# Reshaping a nanobody against a bacterial integrase

The target is a site-specific integrase from Gammaproteobacteria, or possibly one domain of it.

Target sequence: MSKSPFIESIRNVLRTKRYSLKTEKAYLYWVRKFIYFHQKRHPAQLREAAIEQFLTHLAVEAKVSPLTQNQALCALIFMYRHVLNVELEHMQFQFAKTPK

The site spans helical stretches at Lys22–Tyr27 and Pro66–His82, plus loop residues at Tyr19–Ser20 and between Leu88 and Lys100. The binder is a 118-residue nanobody.

Starting design: QVQLVEYGGGSVQAGGYLRLSCVASGSIDDDYLMGWYRQAPGKERELVASILYKNITLYADSVKGRFTISRDNAKNTVYLQMNSLKPEDTAVYYCAALDMRNLGLIYWGQGTQVTVSS

Folding the sequences together gives this model.
Amino acid sequence: MSKSPFIESIRNVLRTKRYSLKTEKAYLYWVRKFIYFHQKRHPAQLREAAIEQFLTHLAVEAKVSPLTQNQALCALIFMYRHVLNVELEHMQFQFAKTPK
Amino acid sequence: QVQLVEYGGGSVQAGGYLRLSCVASGSIDDDYLMGWYRQAPGKERELVASILYKNITLYADSVKGRFTISRDNAKNTVYLQMNSLKPEDTAVYYCAALDMRNLGLIYWGQGTQVTVSS
Repeated sequence: MSKSPFIESIRNVLRTKRYSLKTEKAYLYWVRKFIYFHQKRHPAQLREAAIEQFLTHLAVEAKVSPLTQNQALCALIFMYRHVLNVELEHMQFQFAKTPK
Repeated sequence: QVQLVEYGGGSVQAGGYLRLSCVASGSIDDDYLMGWYRQAPGKERELVASILYKNITLYADSVKGRFTISRDNAKNTVYLQMNSLKPEDTAVYYCAALDMRNLGLIYWGQGTQVTVSS
């Protein structure tokens, strides 16, 4: 497990809100993937465009399922709203397609 | 437990408009990602629009500028205003609620038919 104070703060908020362990693991996975995708920049320095770029990457390059992309979206929105206390606005990104 | 029922489907000529409603029988709150999906015959179900909280909206490219999703939590209702309808919008439209607290749990409505004739 990472010892990052930021990651632990996300875990603590998830537990305070009584999110399931399965959801906690998934959300932390997506937050870590998002941070790595943006050259390990702290999410507090990033906003909607960074989220859009990451989700589009998941759809176009990683070719994840729509359900998987939605899970990543939920994880990132949770982090910004409930951990960073940032109010996000409209976003547009390439939707994932059902794998064929 | 959330149950979803769609209303407002029907037949309309190209260029017309329809407004779909999705009424939830259980309590929905800001921790539900609400969405409209559609499935045309022989095709996979695809996301049309989704809304989180009151103001984070997402649209498929094919409907952007023509469709608007909104939600009224006081009425436990999510709306899809569909303008400038095209024959390719013909599909069964489904309301869905994704419980953010449990990522593997999605509630689906029964669907409502939308038919757009040329």

Both chains are numbered sequentially, without an antibody numbering scheme. All structures and outcomes here are computed predictions, not laboratory measurements. Each round swaps binder residues in the running best, and swaps carry forward only where stated.

## 1. p.Leu33Met + p.Leu58Met

Leu33 in CDR1 rests on the target's Asn70 and Cys74, and Leu58 in CDR2 on its Phe93 and Phe95. The pair ranks about level with the start. Met33 meets target Leu73 and Cys74, while Met58 meets Leu73, Met91 and Phe93. These flexible side chains seem merely to trade one contact for another.

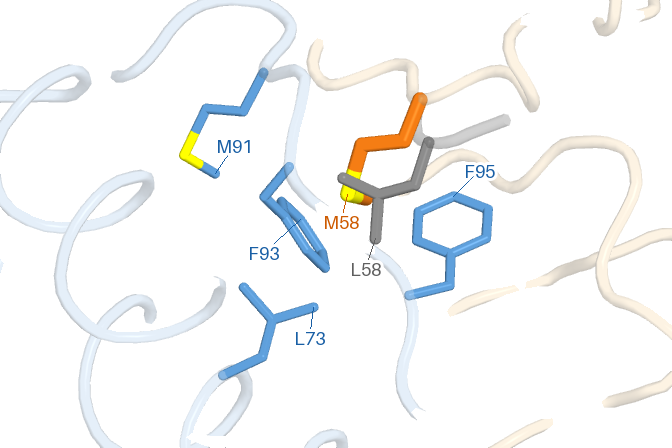
p.Leu58Met beside Leu73, Met91, Phe93 and Phe95, with the old side chain gray, the new one orange and target residues blue. In every panel, a dashed line is a polar contact in that particular model; the description keeps to bonds found in a majority of the models.

## 2. p.Leu58Phe + p.Gly104Asn

Leu58 lies against the target's Phe93 and Phe95, while Gly104 in CDR3 has no lasting contact. The calculation favors this pair, which becomes the running best. Phe58 retains both aromatic partners and adds target Leu73 and Met91, plausibly covering the hydrophobic patch more fully. Asn104 hydrogen-bonds to target Lys22, so either swap could be responsible.

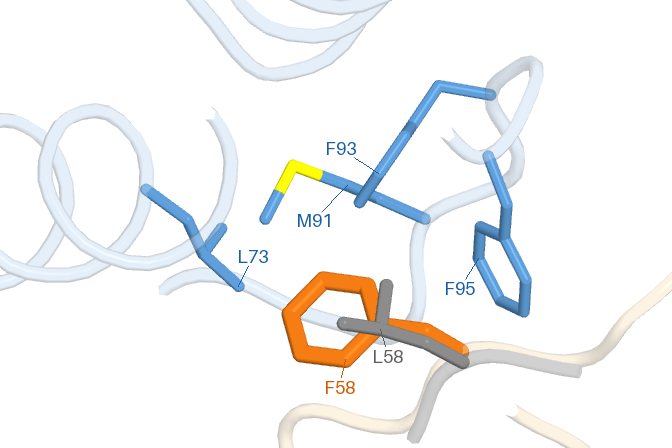
p.Leu58Phe with target Leu73, Met91, Phe93 and Phe95.

## 3. p.Leu33Trp + p.Leu103Ala

Leu33 touches target Asn70 and Cys74; Leu103 in CDR3 nestles among Thr23, Tyr27 and Gln71. The result ranks worse. Ala103 keeps a backbone hydrogen bond to Thr23 but packs only against Tyr27. Trp33 hydrogen-bonds to Asn70, while the binder's Tyr37 stops doing so. Lost packing, added bulk or both may be the cost.

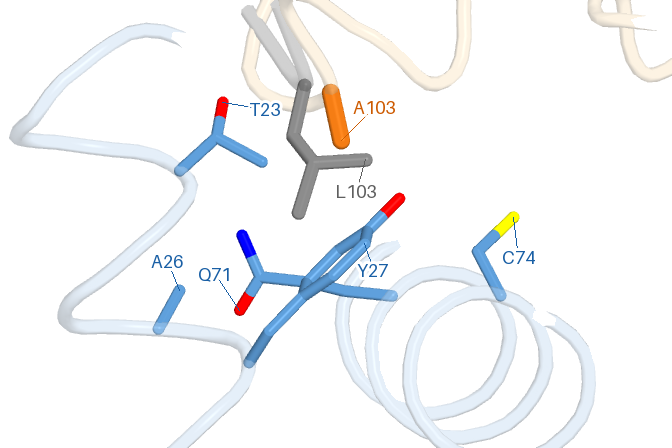
p.Leu103Ala with target Thr23, Ala26, Tyr27, Gln71 and Cys74.

## 4. p.Ile106Gln

Ile106 in CDR3 only grazes the target's Leu67. This swap ranks far better and joins the running best. Gln106 settles against Leu67, as does the binder's Leu98. Glutamine's longer chain, unbranched near the backbone, may let the loop seat more closely while its amide tolerates water.

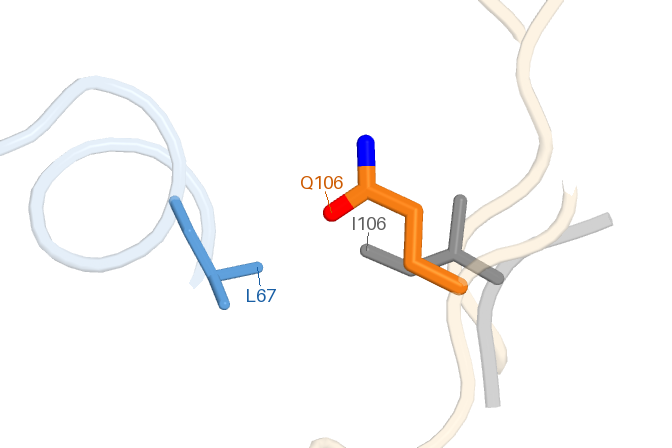
p.Ile106Gln beside target Leu67.

## 5. p.Thr57Ile + p.Asn104Asp

Thr57 in CDR2 brushes target His90 and Met91, and Asn104 leans on Lys22. The ranking is essentially unchanged. Asp104 forms a salt bridge with Lys22, Ile57 remains peripheral, and the binder's Tyr59 loses its backbone hydrogen bond to target Gln92. Charge pairs often give little when they must compete with water, though the swaps could also offset each other.

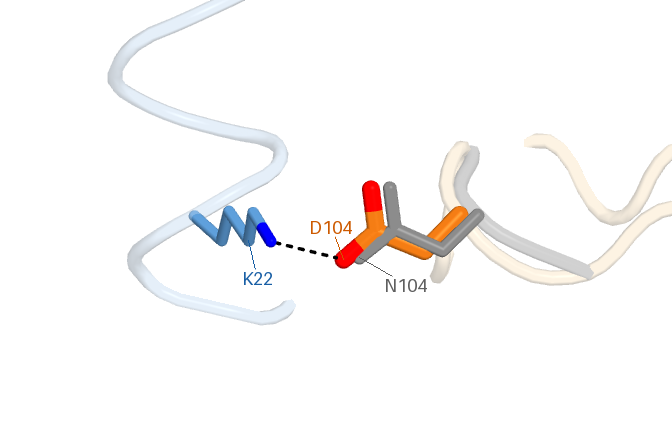
p.Asn104Asp beside target Lys22.

## 6. p.Arg101Phe

Arg101 in CDR3 lies against target Tyr19 and makes a backbone hydrogen bond to Thr23. The calculation strongly disfavors the swap. Phe101 preserves both interactions, so contacts do not explain the drop. Arginine's charge or flexible reach may matter.

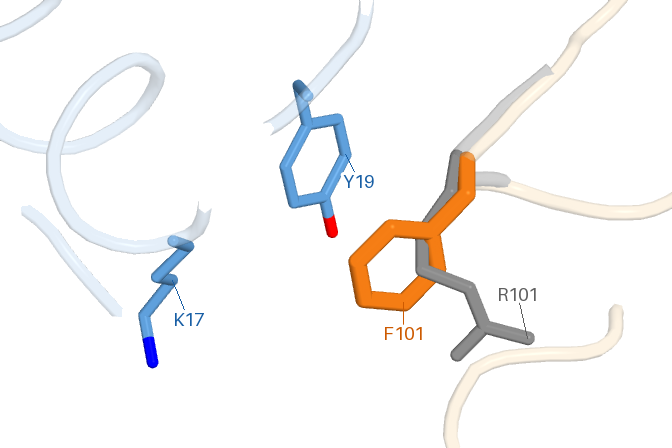
p.Arg101Phe with target Lys17 and Tyr19.

## 7. p.Asp31Asn + p.Leu103Asp

Asp31 in CDR1 hardly reaches target Tyr19, whereas Leu103 fits among Thr23, Tyr27, Gln71 and Cys74. Together the swaps rank far worse. Asn31 hydrogen-bonds to Tyr19, and Asp103 to target Ser20, but Leu103's packing gives way to contact with Lys22. The binder's Tyr37 and Ala60 also lose contacts. A charge probably suits this sheltered position poorly, although its effect is not isolated.

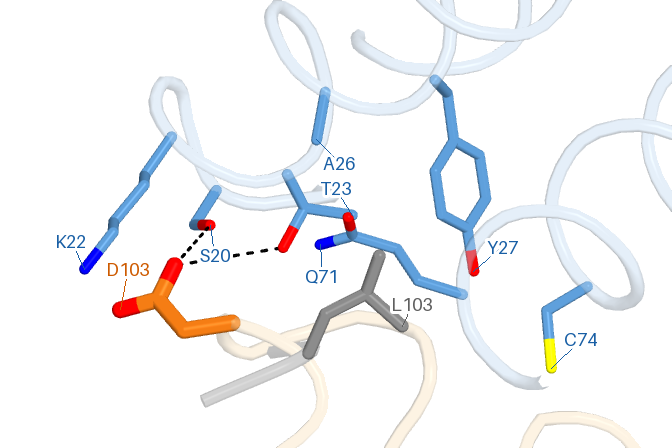
p.Leu103Asp with target Ser20, Lys22, Thr23, Ala26, Tyr27, Gln71 and Cys74.

## 8. p.Arg101Ile

Arg101 has its side chain on target Tyr19 and a backbone hydrogen bond to Thr23. Isoleucine ranks worse, despite keeping both and adding backbone hydrogen bonding with target Ser20. As with phenylalanine, a hydrophobic replacement falls short, suggesting that arginine offers more than packing.

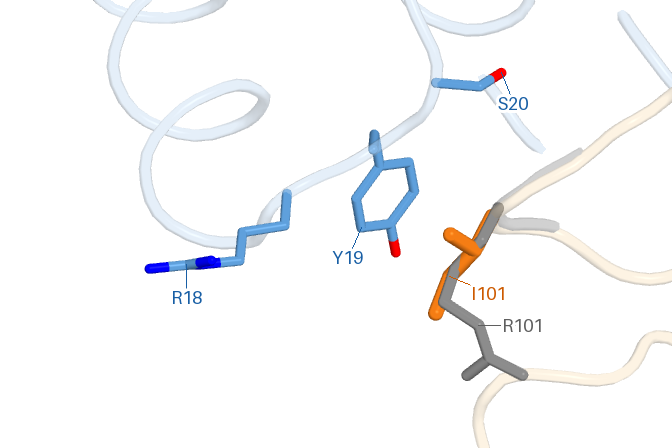
p.Arg101Ile with target Arg18, Tyr19 and Ser20.

## 9. p.Tyr53Lys + p.Tyr59Leu

In CDR2, Tyr53 covers target Ile77 and Arg81 and hydrogen-bonds to His82, while Tyr59 has a backbone hydrogen bond to Gln92. This combination is disfavored. Lys53 gives up Ile77 and His82 and brings a positive charge near Arg81, where repulsion is likely. Leu59 loses the Gln92 bond and only skims target Phe95, which may also contribute.

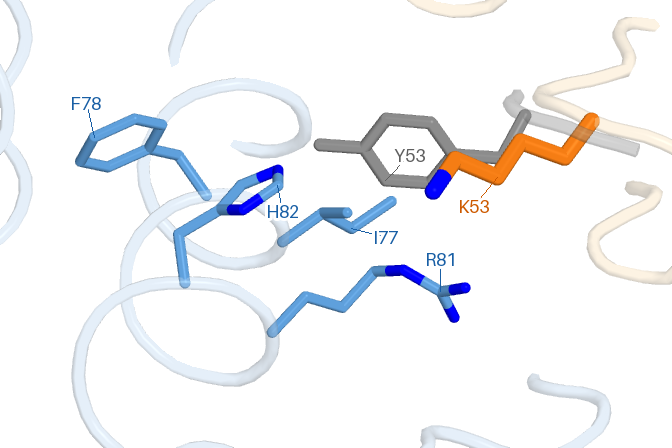
p.Tyr53Lys with target Ile77, Phe78, Arg81 and His82.

## 10. p.Phe58Leu

Phe58 spans the target's Leu73, Met91, Phe93 and Phe95. Restoring leucine ranks worse. Leu58 no longer reaches Leu73, and the binder's Tyr59 loses its bond to target Gln92. This lone reversal supports a role for the ring in the gain of round 2.

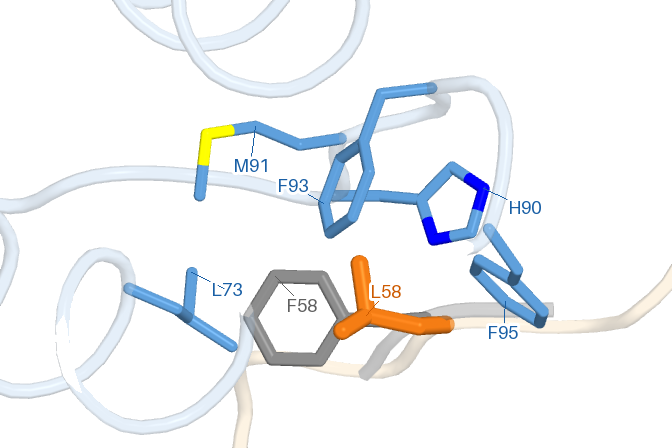
p.Phe58Leu with target Leu73, His90, Met91, Phe93 and Phe95.

## 11. p.Tyr59Asp + p.Leu98Ile

Tyr59 makes a backbone hydrogen bond to target Gln92, and Leu98 in CDR3 rests on Leu67 and Asn70. The design ranks far worse. Asp59 hydrogen-bonds to target His90 and Gln92, but Ile98 loses Leu67, and the binder's Leu103 loses its backbone bond to Gln71. Branching near the backbone may unsettle CDR3, or the new charge may be costly.

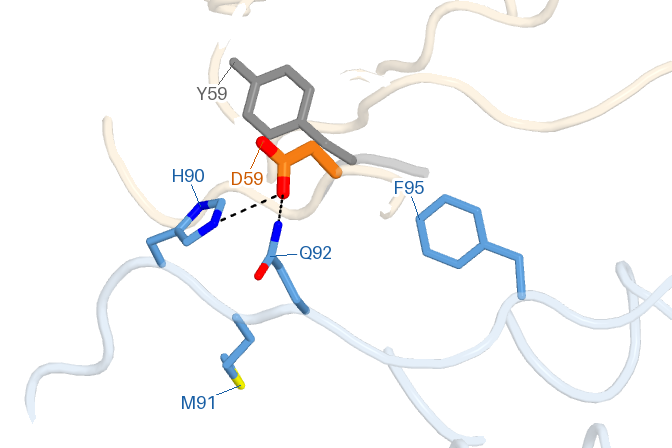
p.Tyr59Asp with target His90, Met91, Gln92 and Phe95.

## 12. p.Leu33Met + p.Phe58Leu

Leu33 contacts target Asn70 and Cys74; Phe58 contacts Leu73, Met91, Phe93 and Phe95. The calculation disfavors the pair. Leu58 again loses Leu73, and Met33 picks it up at the expense of Cys74. The binder's Leu98 also leaves target Leu67 and Asn70. Methionine apparently cannot compensate for the missing ring.

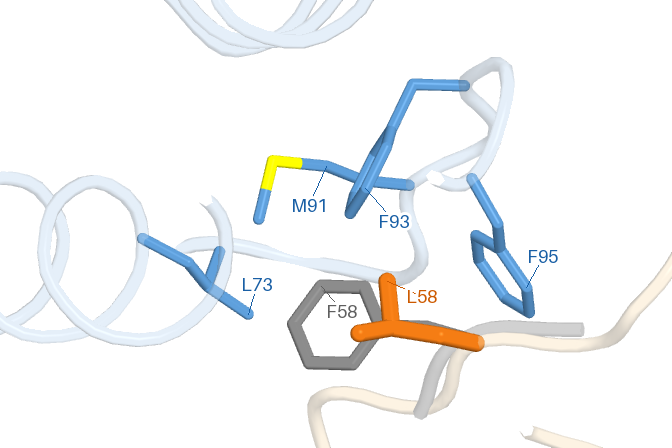
p.Phe58Leu with target Leu73, Met91, Phe93 and Phe95.

## 13. p.Leu33Trp + p.Thr57Leu

Leu33 sits on target Asn70 and Cys74, with Thr57 at the fringe of His90 and Met91. This variant ranks far worse. Trp33 keeps the same partners and Leu57 engages His90, but the binder's Leu98 loses target Leu67 and its Tyr59 loses the Gln92 bond. Tryptophan may crowd the interface, though it has not been tested alone.

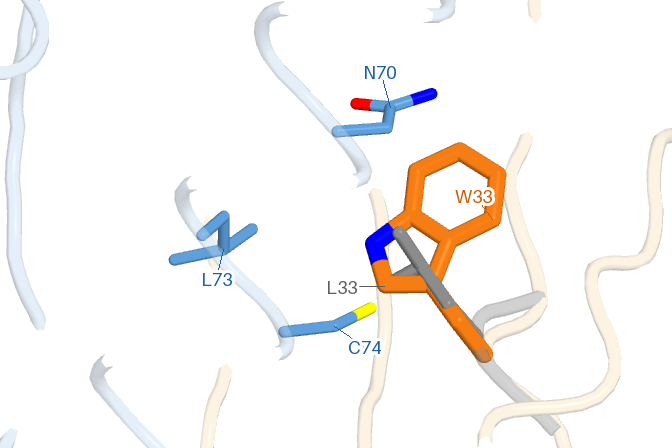
p.Leu33Trp with target Asn70, Leu73 and Cys74.

## 14. p.Ile56Phe

Ile56 in CDR2 makes only glancing contact with target Ile77 and Arg81. Phenylalanine ranks better and is carried forward. Its ring reaches target Ile77, Leu88, Glu89 and Met91, bridging helix and loop. This largely hydrophobic packing seems to outweigh the hydrogen bonds lost to target His82 and Gln92.

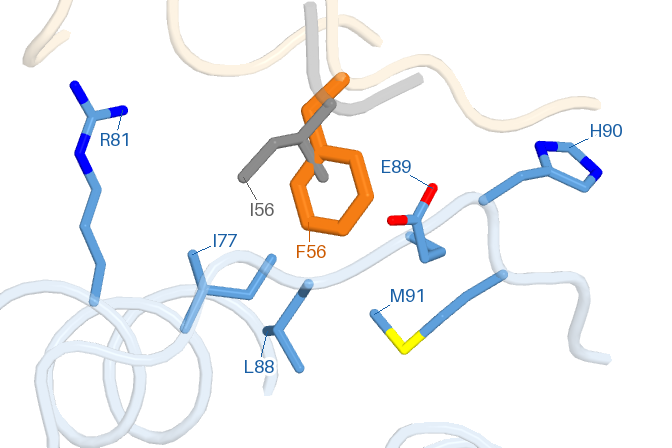
p.Ile56Phe with target Ile77, Arg81, Leu88, Glu89, His90 and Met91.

## 15. p.Phe58Leu

Now alongside Phe56, Phe58 still covers target Leu73, Met91, Phe93 and Phe95. The calculation disfavors leucine here too. Contact with Leu73 disappears, and Phe56 slips off target Leu88 and Glu89. The rings appear to support each other rather than being interchangeable.

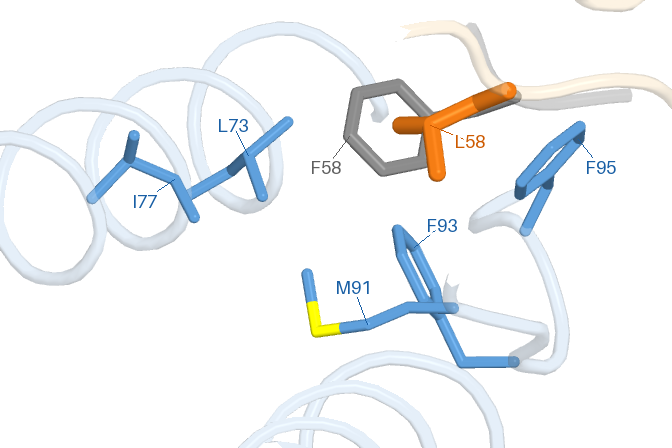
p.Phe58Leu with target Leu73, Ile77, Met91, Phe93 and Phe95.

## 16. p.Tyr59Phe

Tyr59 now just skirts the target's Phe93 and Phe95. Removing its hydroxyl leaves the ranking about the same, and tyrosine stays. Phe59 is equally peripheral, so the hydroxyl probably contributes little. The binder's Tyr37 loses its hydrogen bond to target Asn70 without evident penalty.

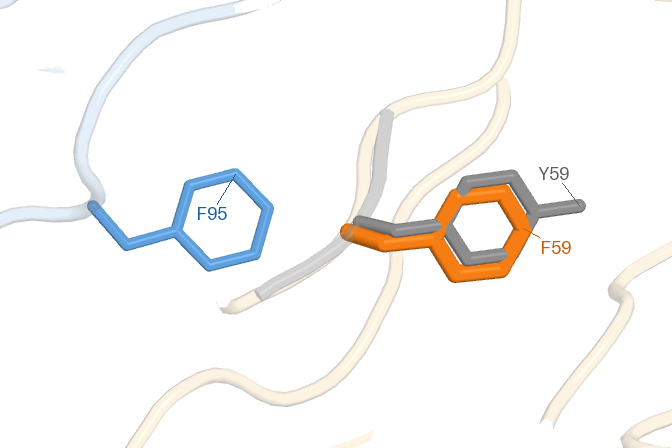
p.Tyr59Phe beside target Phe95.

## 17. p.Leu52Phe

Leu52 in CDR2 presses against target Ile77. A ring here is strongly disfavored. Phe52 finds no additional partner, and although the binder's Tyr53 gains a hydrogen bond to target Arg81, its Leu103 loses the backbone bond to Gln71. The space may already be full, so that extra bulk shifts the fit.

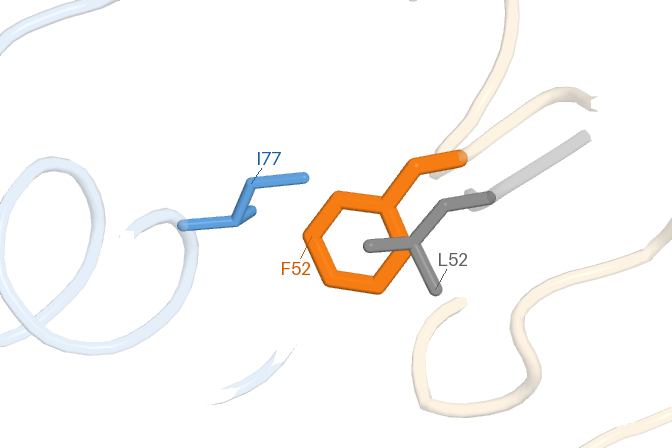
p.Leu52Phe beside target Ile77.

## 18. p.Leu33Tyr

Leu33 lies over target Asn70 and Cys74. Tyrosine ranks worse. It adds target Leu73, but the binder's Leu98 loses Asn70, and its Leu103 loses Cys74 and the Gln71 bond. This single swap suggests that a large ring at 33 displaces CDR3 from the helix.

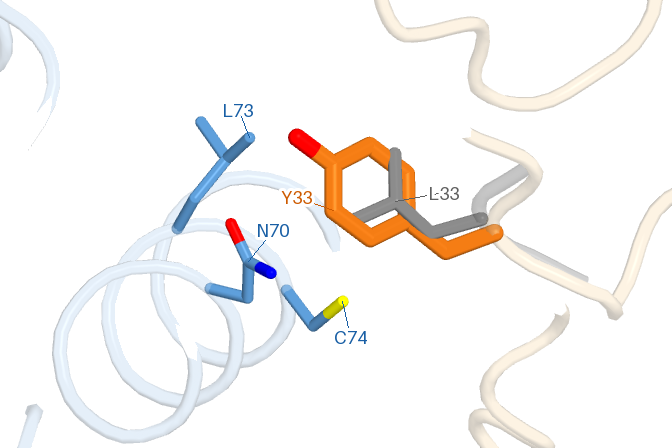
p.Leu33Tyr with target Asn70, Leu73 and Cys74.

## 19. p.Asp31Gln + p.Leu33Gln

Asp31 is at the margin of target Tyr19, and Leu33 is seated on Asn70 and Cys74. The pair ranks far worse. Gln31 hydrogen-bonds to Tyr19 and Gln33 to Asn70, but position 33 loses its packing, and the binder's Tyr37, Arg45 and Leu98 each lose an interaction. Polar bonds seem a poor exchange here, though either swap could be to blame.

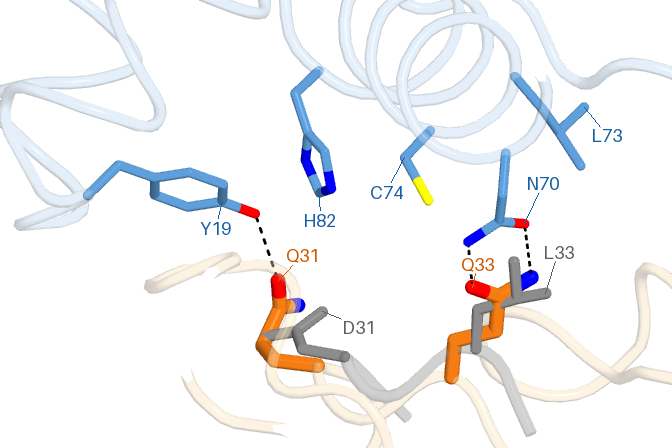
p.Leu33Gln + p.Asp31Gln with target Tyr19, Asn70, Leu73, Cys74 and His82.

## What the target wants from a binder

The overall best comes from round 14 and carries p.Ile56Phe + p.Leu58Phe + p.Gly104Asn + p.Ile106Gln. It ranks far better than the start, with a confidently predicted interface.

Final design: QVQLVEYGGGSVQAGGYLRLSCVASGSIDDDYLMGWYRQAPGKERELVASILYKNFTFYADSVKGRFTISRDNAKNTVYLQMNSLKPEDTAVYYCAALDMRNLNLQYWGQGTQVTVSS

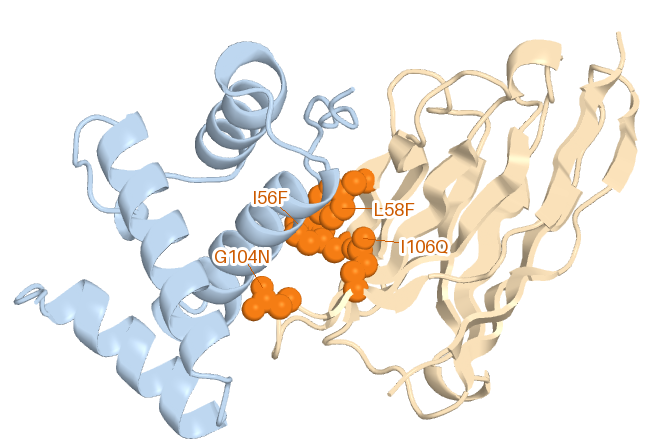
The final complex, target pale blue and binder pale orange, with side chains that differ from the start as orange spheres.

The predictions favor phenylalanines at binder positions 56 and 58, covering the hydrophobic surface formed by target Leu73, Ile77, Leu88, Met91, Phe93 and Phe95. Nearby, they prefer leucine to a ring at 33 and 52. Paired swaps tentatively support keeping Tyr53 against target Ile77 and Arg81.

In CDR3, they favor Gln106 on target Leu67 and Arg101 on Tyr19. Leu98 on Leu67 and Asn70, and Leu103 among Thr23, Tyr27, Gln71 and Cys74, also look worth retaining, though neither is changed alone. Position 104 appears to accept asparagine or aspartate beside target Lys22, and 59 accepts tyrosine or phenylalanine.

The calculations argue against extra bulk at 33 or 52, shrinking 58 to leucine and hydrophobic replacements at 101. Less certainly, they discourage a positive charge beside target Arg81 and trading snug leucine packing for new hydrogen bonds.